# Designing a minibinder for a bacterial winged helix-turn-helix transcriptional regulator

Target sequence: MTKSLVEKVYTYNKALSEPQRIKMMKIICSTEENTICVSDIARILNISQPAATKHLKILCDAGFIKRKRIGSNVFYTEDIATIEDYKKVLEYSFVQGFKPCRFGYDCDNCPYKETCA

Starting binder sequence: NINIELIDSMIAYFEEAMKSANKKDADNLDDVVDFALNLKGQVKNGDKLTVYGIKSQVIALIDLLFDDEADKIKYKSGVIEIAQAHIAKYGPNQ

Folding the sequences together gives this model.
């Protein structure tokens, strides 16, 4: 089942709504594949490794990054397909995809929450 | 390095726990395993991680990843027991 445009925009933006996670995306997107581990990110951002791991999990769960085990190392790389989908969803939503509400913006009582455009 | 053995013991514990966990908990435990693998890589690369440093970081991650207090207590207790057994076998580590 495909998520609604409202839900997709929310889910993506929620994953990126933390400054540290934006900085993590900057680090990961600007480095070569199989070079960035959690210790590198924690050191660069001056946060604990457990805290960095929690943030990285949020980005992974949203699909913006992938983790890959190579021996006893776990590396992080960006997911180009998801980043491109994010860009397209935002552009589409604000250009033509959002539609007039069919329930008078009464979201608390709305039967269309799962398909809201 | 004897702290690689400690980390491997923790990995084995979490991998065994995954076998009986629901999907959400198994996903979280897999992230703990990945974290432990990164600690192992740090030790192999010459970083001086103490028993306390390894234990405290894994415990902190359990607190961050799990919501259920009973699960937190269970997994932290397992880590503490593994660390205590390691110290009993090899003495405290720098």
């Amino acid at each position: 089942m495909t998520k609604s445009l409202v839900e997709k925009v929310y889910t993506y933006n929620k994953a990126l709504s933390e400054p540290q996670r934006i900085k993590m995306m900057k680090i990961i997107c600007s480095t070569e594949e199989n070079t960035i581990c959690v210790s590198d990110i924690a050191r660069i951002l001056n946060i604990s490794q457990p805290a960095a791991t929690k943030h990285l999990k949020i980005l992974c769960d949203a699909g913006f990054i992938k983790r890959k085990r190579i021996g006893s190392n776990v590396f992080y790389t960006e997911d180009i397909a998801t980043i491109e989908d994010y860009k397209k969803v935002l552009e589409y939503s604000f250009v033509q995809g959002f539609k007039p509400c069919r329930f008078g913006y009464d979201c608390d009582n709305c039967p269309y929450k799962e398909t809201c455009a | 390095n004897i702290n690689i053995e400690l980390i491997d013991s923790m990995i084995a514990y979490f991998e065994e726990a995954m076998k009986s966990a629901n999907k959400k908990d198994a996903d979280n435990l897999d992230d703990v395993v990945d974290f432990a693998l990164n600690l192992k890589g740090q030790v192999k690369n010459g970083d001086k991680l103490t028993v306390y440093g390894i234990k405290s970081q894994v415990i902190a991650l359990i607190d961050l990843l799990f919501d259920d207090e009973a699960d937190k207590i269970k997994y932290k207790s397992g880590v503490i027991e593994i660390a205590q057994a390691h110290i009993a076998k090899y003495g405290p580590n720098q």

Every structure and outcome here is a computed prediction, with no experiment behind it.

## Mutant 1: N38L/Q57I

Q: Could N38L/Q57I in the binder weaken the interaction with the target?

A: Yes, it is predicted to weaken it greatly. N38, on binder helix 2, rests against target V38 and V74 and hydrogen-bonds to the V74 backbone, while Q57, on helix 3, only grazes the target. Leucine cannot make that bond, but the mutant has no reliable modelled pose to confirm a cause. The starting design remains the running best.

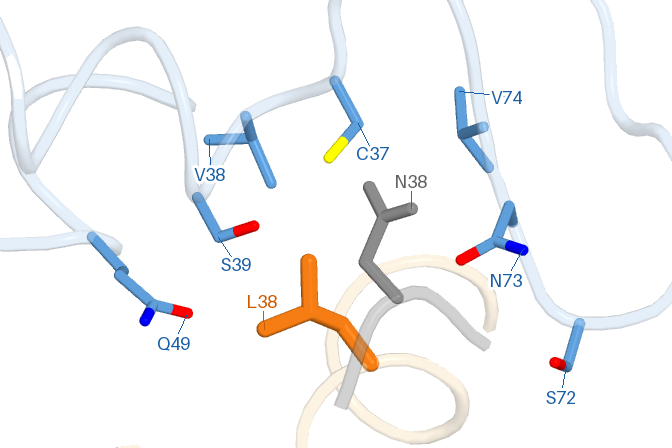
N38L near target V38 and V74, with the old side chain in gray, the new one in orange and target residues in blue. The close-ups each come from a single predicted structure, whose polar contacts are dashed; the text goes by what most predictions agree on, which may be fewer bonds.

## Mutant 2: N38T

Q: Does N38T improve the binder's affinity?

A: No, predicted affinity is steady, and the replacement is not kept. Threonine still touches target V38 but lets go of V74, and binder D30 loses its salt bridge to target R69. The hydrogen bond from binder position 38 therefore seems dispensable.

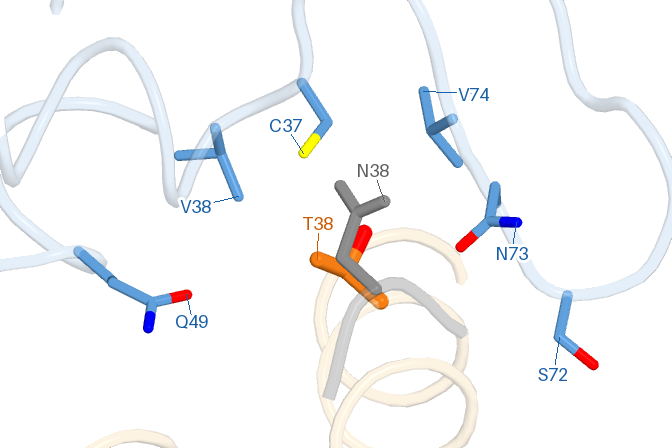
N38T beside target V38, Q49 and V74.

## Mutant 3: D30E/N38W

Q: Would D30E/N38W tighten or loosen the grip on the target?

A: Loosen it severely, by prediction, leaving no dependable pose. Glutamate preserves the charge that pairs binder D30 with target R67 and R69, whereas tryptophan adds a large ring beside target V38 and V74. Crowding is plausible, though neither replacement is tested alone.

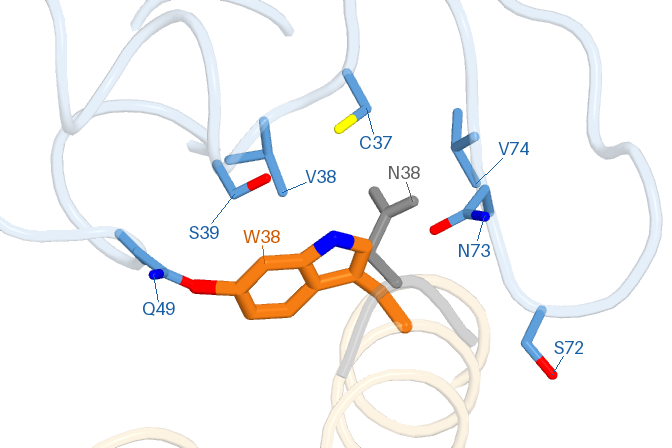
N38W with target V38, S39 and V74.

## Mutant 4: F35M/N38I

Q: Could F35M/N38I weaken the interaction?

A: Yes, a large loss is predicted, and the binder cannot be placed with confidence. Methionine removes the ring that binder F35 lays against target Q49, P50 and T53. Isoleucine resembles the tolerated threonine at binder position 38 but is larger and nonpolar, which may matter there.

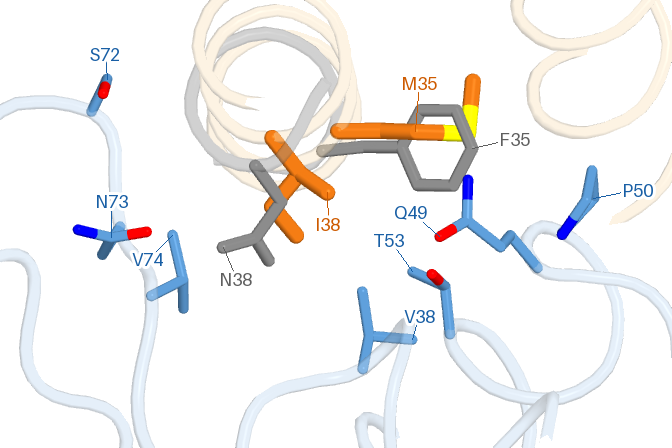
N38I and F35M among target V38, Q49, P50, T53 and V74.

## Mutant 5: A60E

Q: Can you tell whether A60E improves affinity?

A: Yes, predicted affinity improves, and A60E enters the running best. On binder helix 3, alanine simply touches target P50. Glutamate keeps that contact and reaches far enough to hydrogen-bond with target S48, whose hydroxyl suits a carboxylate. This probably drives the gain, perhaps helped by binder L65 settling against target K54.

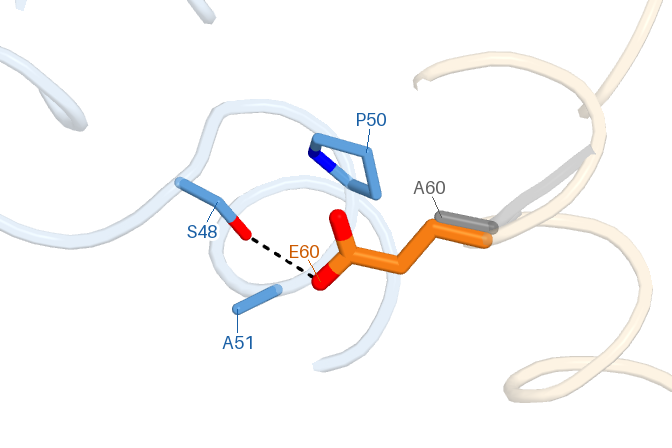
A60E beside target S48, P50 and A51.

## Mutant 6: D31A/G41N

Q: Would D31A/G41N tighten or loosen the grip?

A: Tighten it, in the model, and both replacements carry forward. Binder A31 gives up the aspartate's salt bridges to target K57 and R67 but still leans on K57. Where glycine hardly reached the target, binder N41 hydrogen-bonds to target S72, including its backbone, and to N73. These bonds may outweigh the lost charge pairing, though the two effects are not separated.

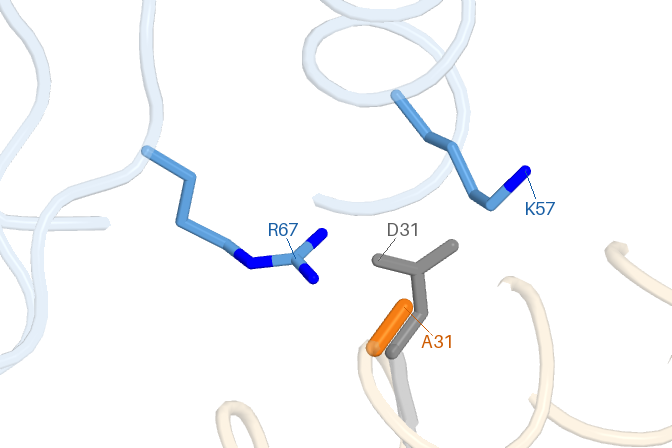
D31A facing target K57 and R67.

## Mutant 7: D34S/N38G

Q: Might D34S/N38G weaken the interaction?

A: Unlikely; it is expected to stay similar, so the running best stands. Binder S34 trades the aspartate's salt bridges with target R67 and R69 for hydrogen bonds, which may compensate. Binder G38 loses the asparagine's contacts with target V38 and Q49, again suggesting that this side chain is not essential.

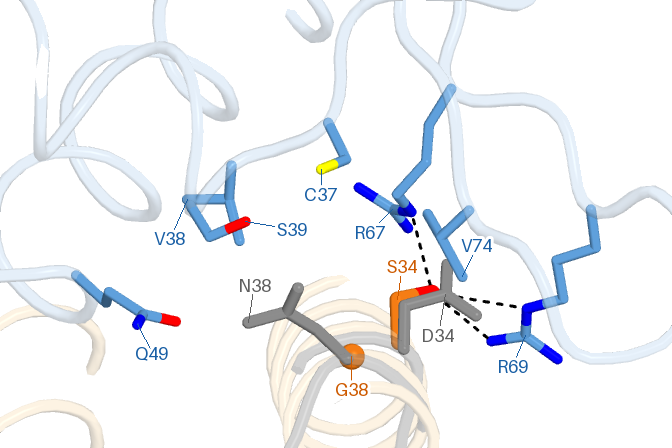
D34S and N38G with target V38, Q49, R67, R69 and V74.

## Mutant 8: F35L/N41T

Q: Does F35L/N41T raise affinity for the target?

A: Yes, computed affinity rises, and this becomes the running best. Binder L35 still covers target Q49 and P50 but leaves T53, while the hydroxyl-bearing T41 preserves the hydrogen bonds to target S72 and N73. Binder D30 gains a backbone hydrogen bond with target R69, and binder K40 meets target S72. Other contacts disappear, so no single cause stands out.

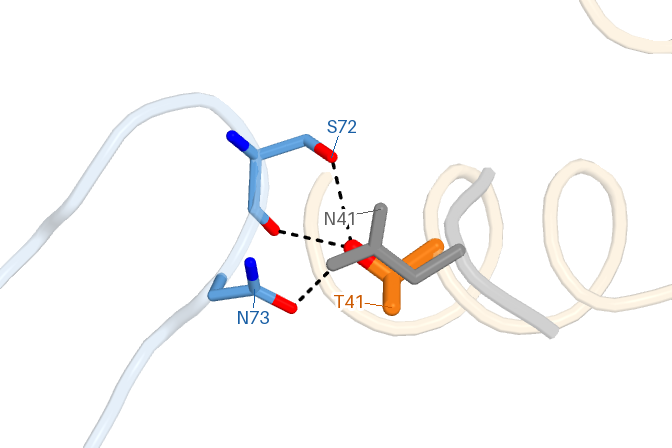
N41T next to target S72 and N73.

## Mutant 9: K40P

Q: Would K40P make the grip tighter or looser?

A: Much looser, according to the prediction. Proline loses the lysine's contact with target S72, and neighbouring binder T41 abandons its hydrogen bonds to target S72 and N73, turning to C37 and S39. Proline lacks the backbone NH that a helix relies on, so it probably distorts helix 2 where it meets this target loop.

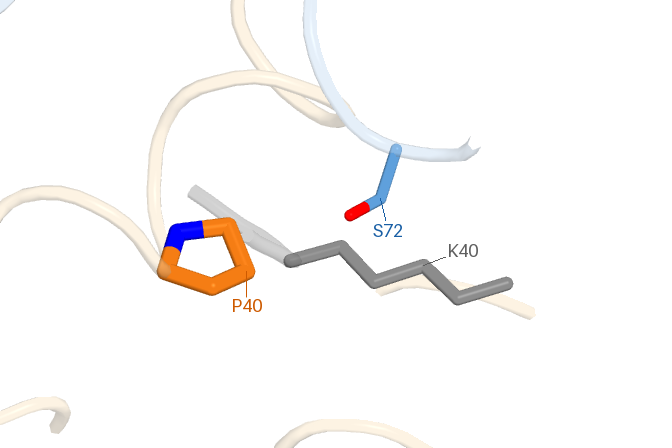
K40P beside target S72.

## Mutant 10: K40F/L61Q

Q: Could K40F/L61Q weaken the interaction?

A: Yes, it is predicted to weaken it. Binder F40 touches target S72 as lysine did. Binder Q61 keeps the leucine's contacts with target P50 and T53 and adds hydrogen bonds to both, so the contacts do not explain the loss. Stripping water from a polar amide may cost more than those bonds return.

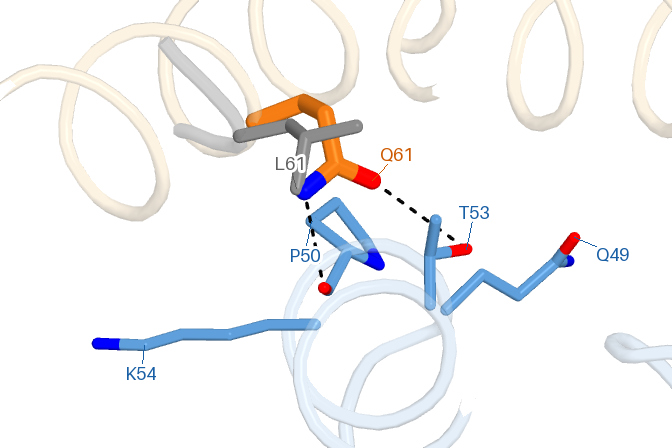
L61Q near target P50, T53 and K54.

## Mutant 11: D34H/L37V

Q: Is affinity improved by D34H/L37V?

A: No, predicted affinity drops sharply. Binder H34 stays against target R67 and V74 but lacks the aspartate's salt bridges. The shorter V37 scarcely reaches target R69, S72 and V74, where leucine sat. The binder shifts and its D30 loses both target arginines, suggesting that charge pairing and packing together hold helix 2 in place.

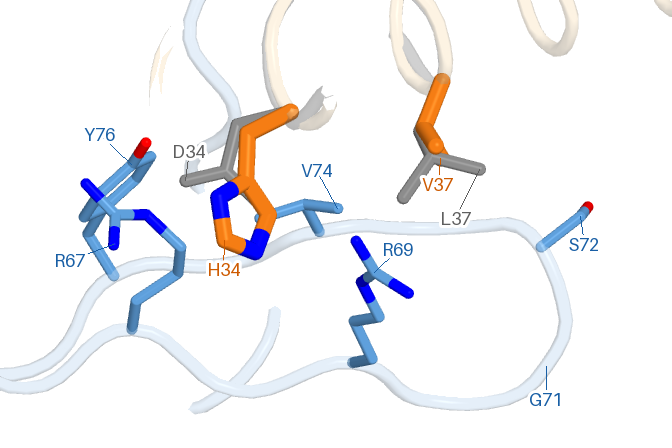
D34H and L37V opposite target R67, R69, S72 and V74.

## Mutant 12: D30E/T41Q

Q: Would D30E/T41Q tighten or loosen the hold?

A: Loosen it, the model suggests. Binder E30 pairs with target R67 but loses the aspartate's links to R69. Binder Q41 still hydrogen-bonds to target S72, yet no longer to its backbone or to N73. Both side chains remain polar but grow longer, so reach may matter as much as chemistry.

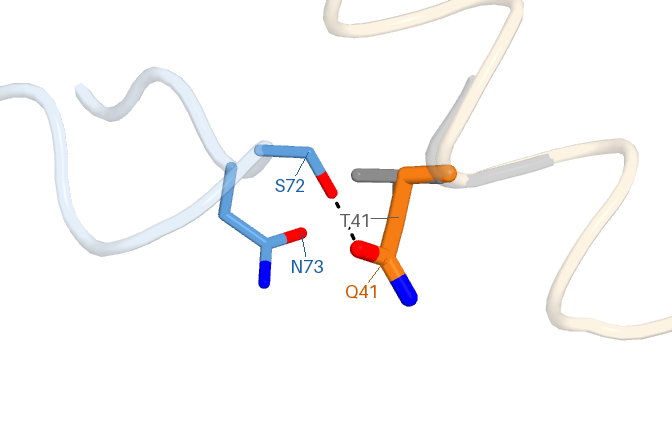
T41Q alongside target S72 and N73.

## Mutant 13: N38R/K44L

Q: Could N38R/K44L make the interaction weaker?

A: Yes, far weaker in the prediction. Binder R38 leaves target V74 and hydrogen-bonds to S72 and N73, while L44 loses the lysine's faint touch on target S72. Meanwhile binder D34 separates from target R67, and binder A31 from target K57. Making room for arginine may disturb these contacts further along the helix.

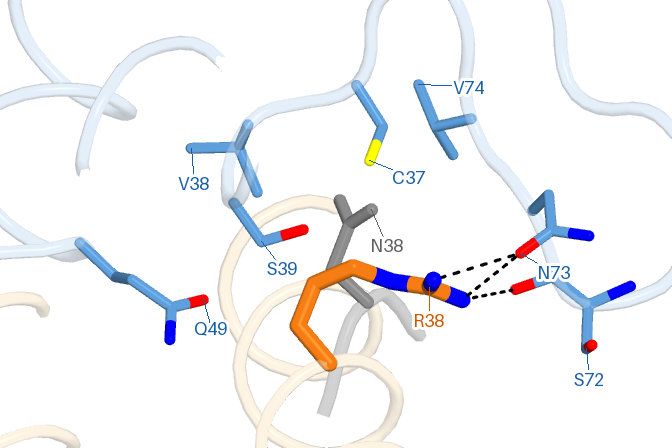
N38R among target V38, S72, N73 and V74.

## Mutant 14: N38S/T41N/K44E/Q57L

Q: Can you tell whether N38S/T41N/K44E/Q57L improves affinity?

A: Yes, modelled affinity improves, and all four replacements join the running best. Binder S38 draws back from target V38 and V74. Binder N41 hydrogen-bonds to target S72 and N73 and rests on S72, though without the threonine's backbone bond. Binder E44 adds a hydrogen bond to target S72, and binder L57 offers target P50 a nonpolar neighbour in place of glutamine. Any of these could contribute.

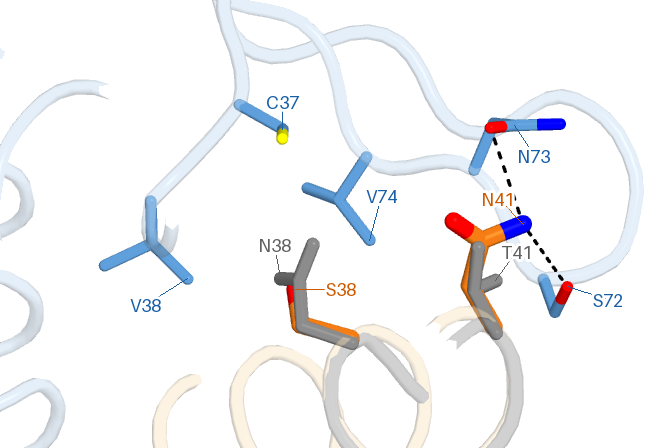
T41N and N38S with target V38, S72, N73 and V74.

## Mutant 15: L37R/K40G/N41R/L65F

Q: Would L37R/K40G/N41R/L65F tighten or loosen the grip?

A: Loosen it drastically, by prediction, with no trustworthy pose. In the running best, L37, K40 and N41 all meet target S72, and binder L65 lies against target K54. The new arginines bring bulk and positive charge near target R69, and glycine tends to destabilize helices, so several causes are possible.

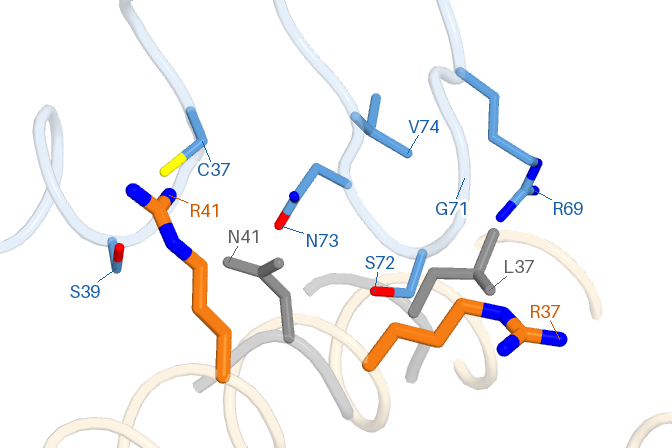
L37R and N41R near target R69, S72, N73 and V74.

## Mutant 16: N28Y/D34F

Q: Might N28Y/D34F weaken the interaction?

A: Yes, weaker binding is expected. Binder Y28 touches target K57 without the asparagine's hydrogen bond. Binder F34 still lies on target R67 and V74 but cannot form salt bridges, and binder D30 loses target R69 as well. Aromatic contact seems a poor substitute for polar partners at these basic residues.

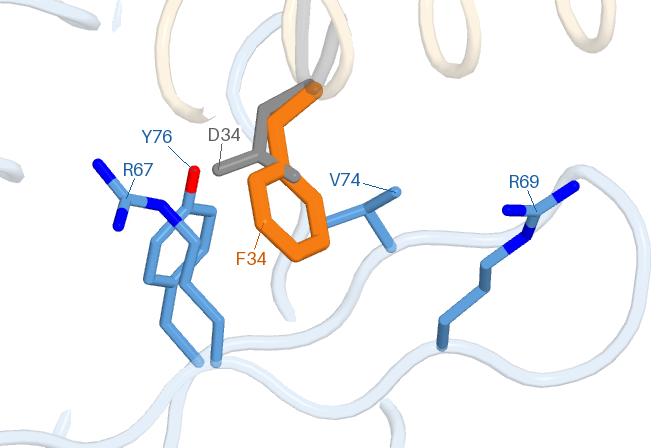
D34F facing target R67, R69, V74 and Y76.

## Mutant 17: D34E/L37S

Q: Does D34E/L37S improve the binder's affinity?

A: No, computed affinity falls steeply. Binder E34 keeps the salt bridge to target R67 and reaches Y76, but loses R69. Binder S37 only brushes target R69 and S72 and leaves V74 altogether. Serine is probably too small and polar to stand in for leucine, although the longer acid may share the blame.

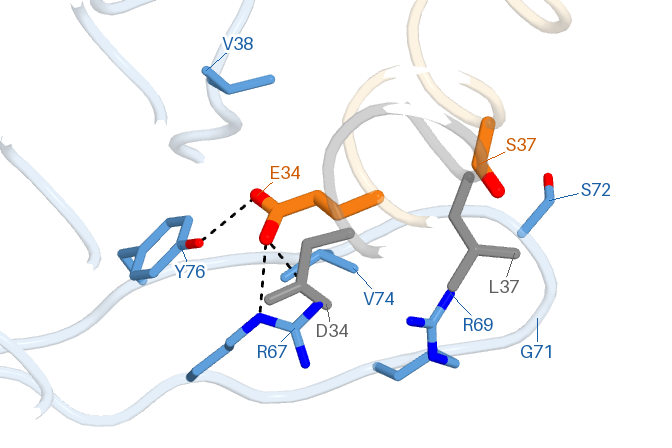
D34E and L37S with target R67, R69, S72, V74 and Y76.

## Mutant 18: D34Q/L37F/N41E/E44D

Q: Would D34Q/L37F/N41E/E44D tighten or loosen the hold?

A: Loosen it greatly, in the model. Neutral Q34 forfeits the salt bridges to target R67 and R69, and binder F37 keeps only target R69 among the leucine's partners. Binder E41 and the shortened D44 lose their predecessors' hydrogen bonds to the target loop. Every replacement sheds something, so the damage may be cumulative.

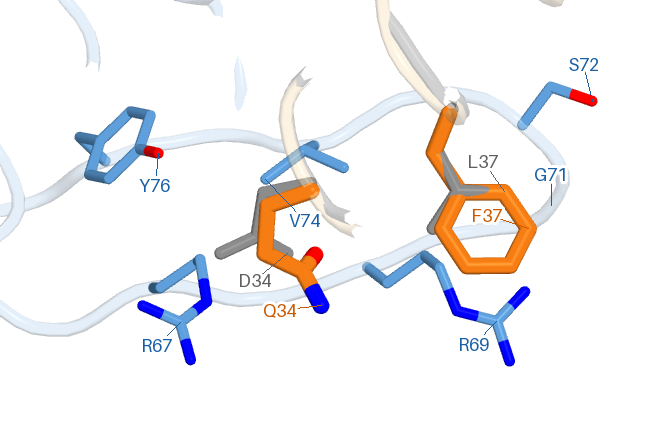
D34Q and L37F opposite target R67, R69, S72 and V74.

## Mutant 19: D30S/L37Q

Q: Could D30S/L37Q weaken the interaction?

A: Yes, it is predicted to weaken it a great deal. Binder S30 makes no lasting contact where aspartate paired with target R67 and R69. Binder Q37 retains target R69 but loses S72 and V74, and binder D34 also slips off that valine. Lost charge pairing and lost nonpolar contact may both count.

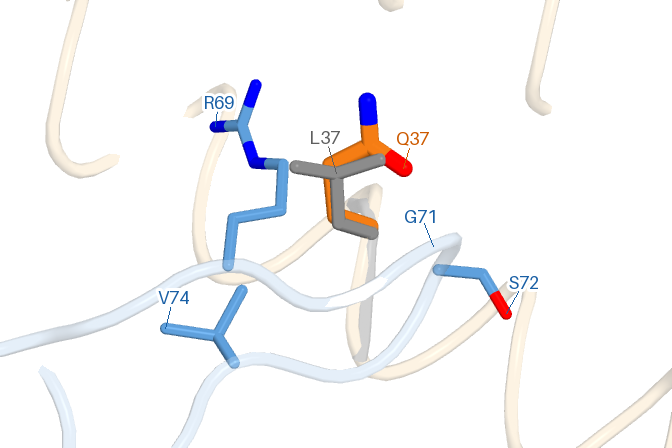
L37Q beside target R69, S72 and V74.

## The overall best design

Mutant 14 is the overall best, predicted to bind far better than the start. It carries D31A/F35L/N38S/G41N/K44E/Q57L/A60E.

Final binder sequence: NINIELIDSMIAYFEEAMKSANKKDADNLDAVVDLALSLKNQVENGDKLTVYGIKSLVIELIDLLFDDEADKIKYKSGVIEIAQAHIAKYGPNQ

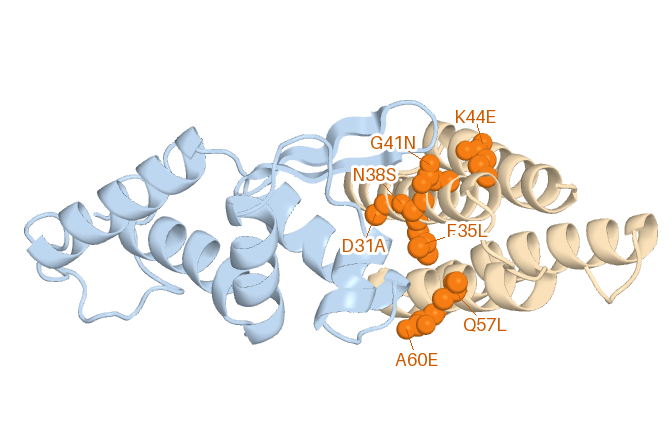
The whole final complex, with the target in pale blue, the binder in pale orange and side chains that differ from the start as orange spheres.

## What this target wants from a binder

On binder helix 2, the predictions favor aspartates at 30 and 34, facing target R67 and R69, and leucine at 37, against target R69, S72 and V74. Serine at 34 is tolerated alongside N38G. Every mutant replacing L37 fares far worse, though none changes it alone. The target's S72 and N73 appear to suit a compact hydrogen-bonding residue, asparagine or threonine, at binder 41, and the best design supports it with glutamate at 44.

Around target P50, the predictions favor glutamate at binder 60, reaching target S48; this is the only gain traced to a single replacement. The best design also surrounds that proline with leucines at binder 35, 57, 61 and 64.

The predictions argue against proline at binder 40 and, on the evidence of combined replacements, against bulky residues at 38, long ones at 41, aromatic rings at 34, and lengthening the acid at 30 or 34.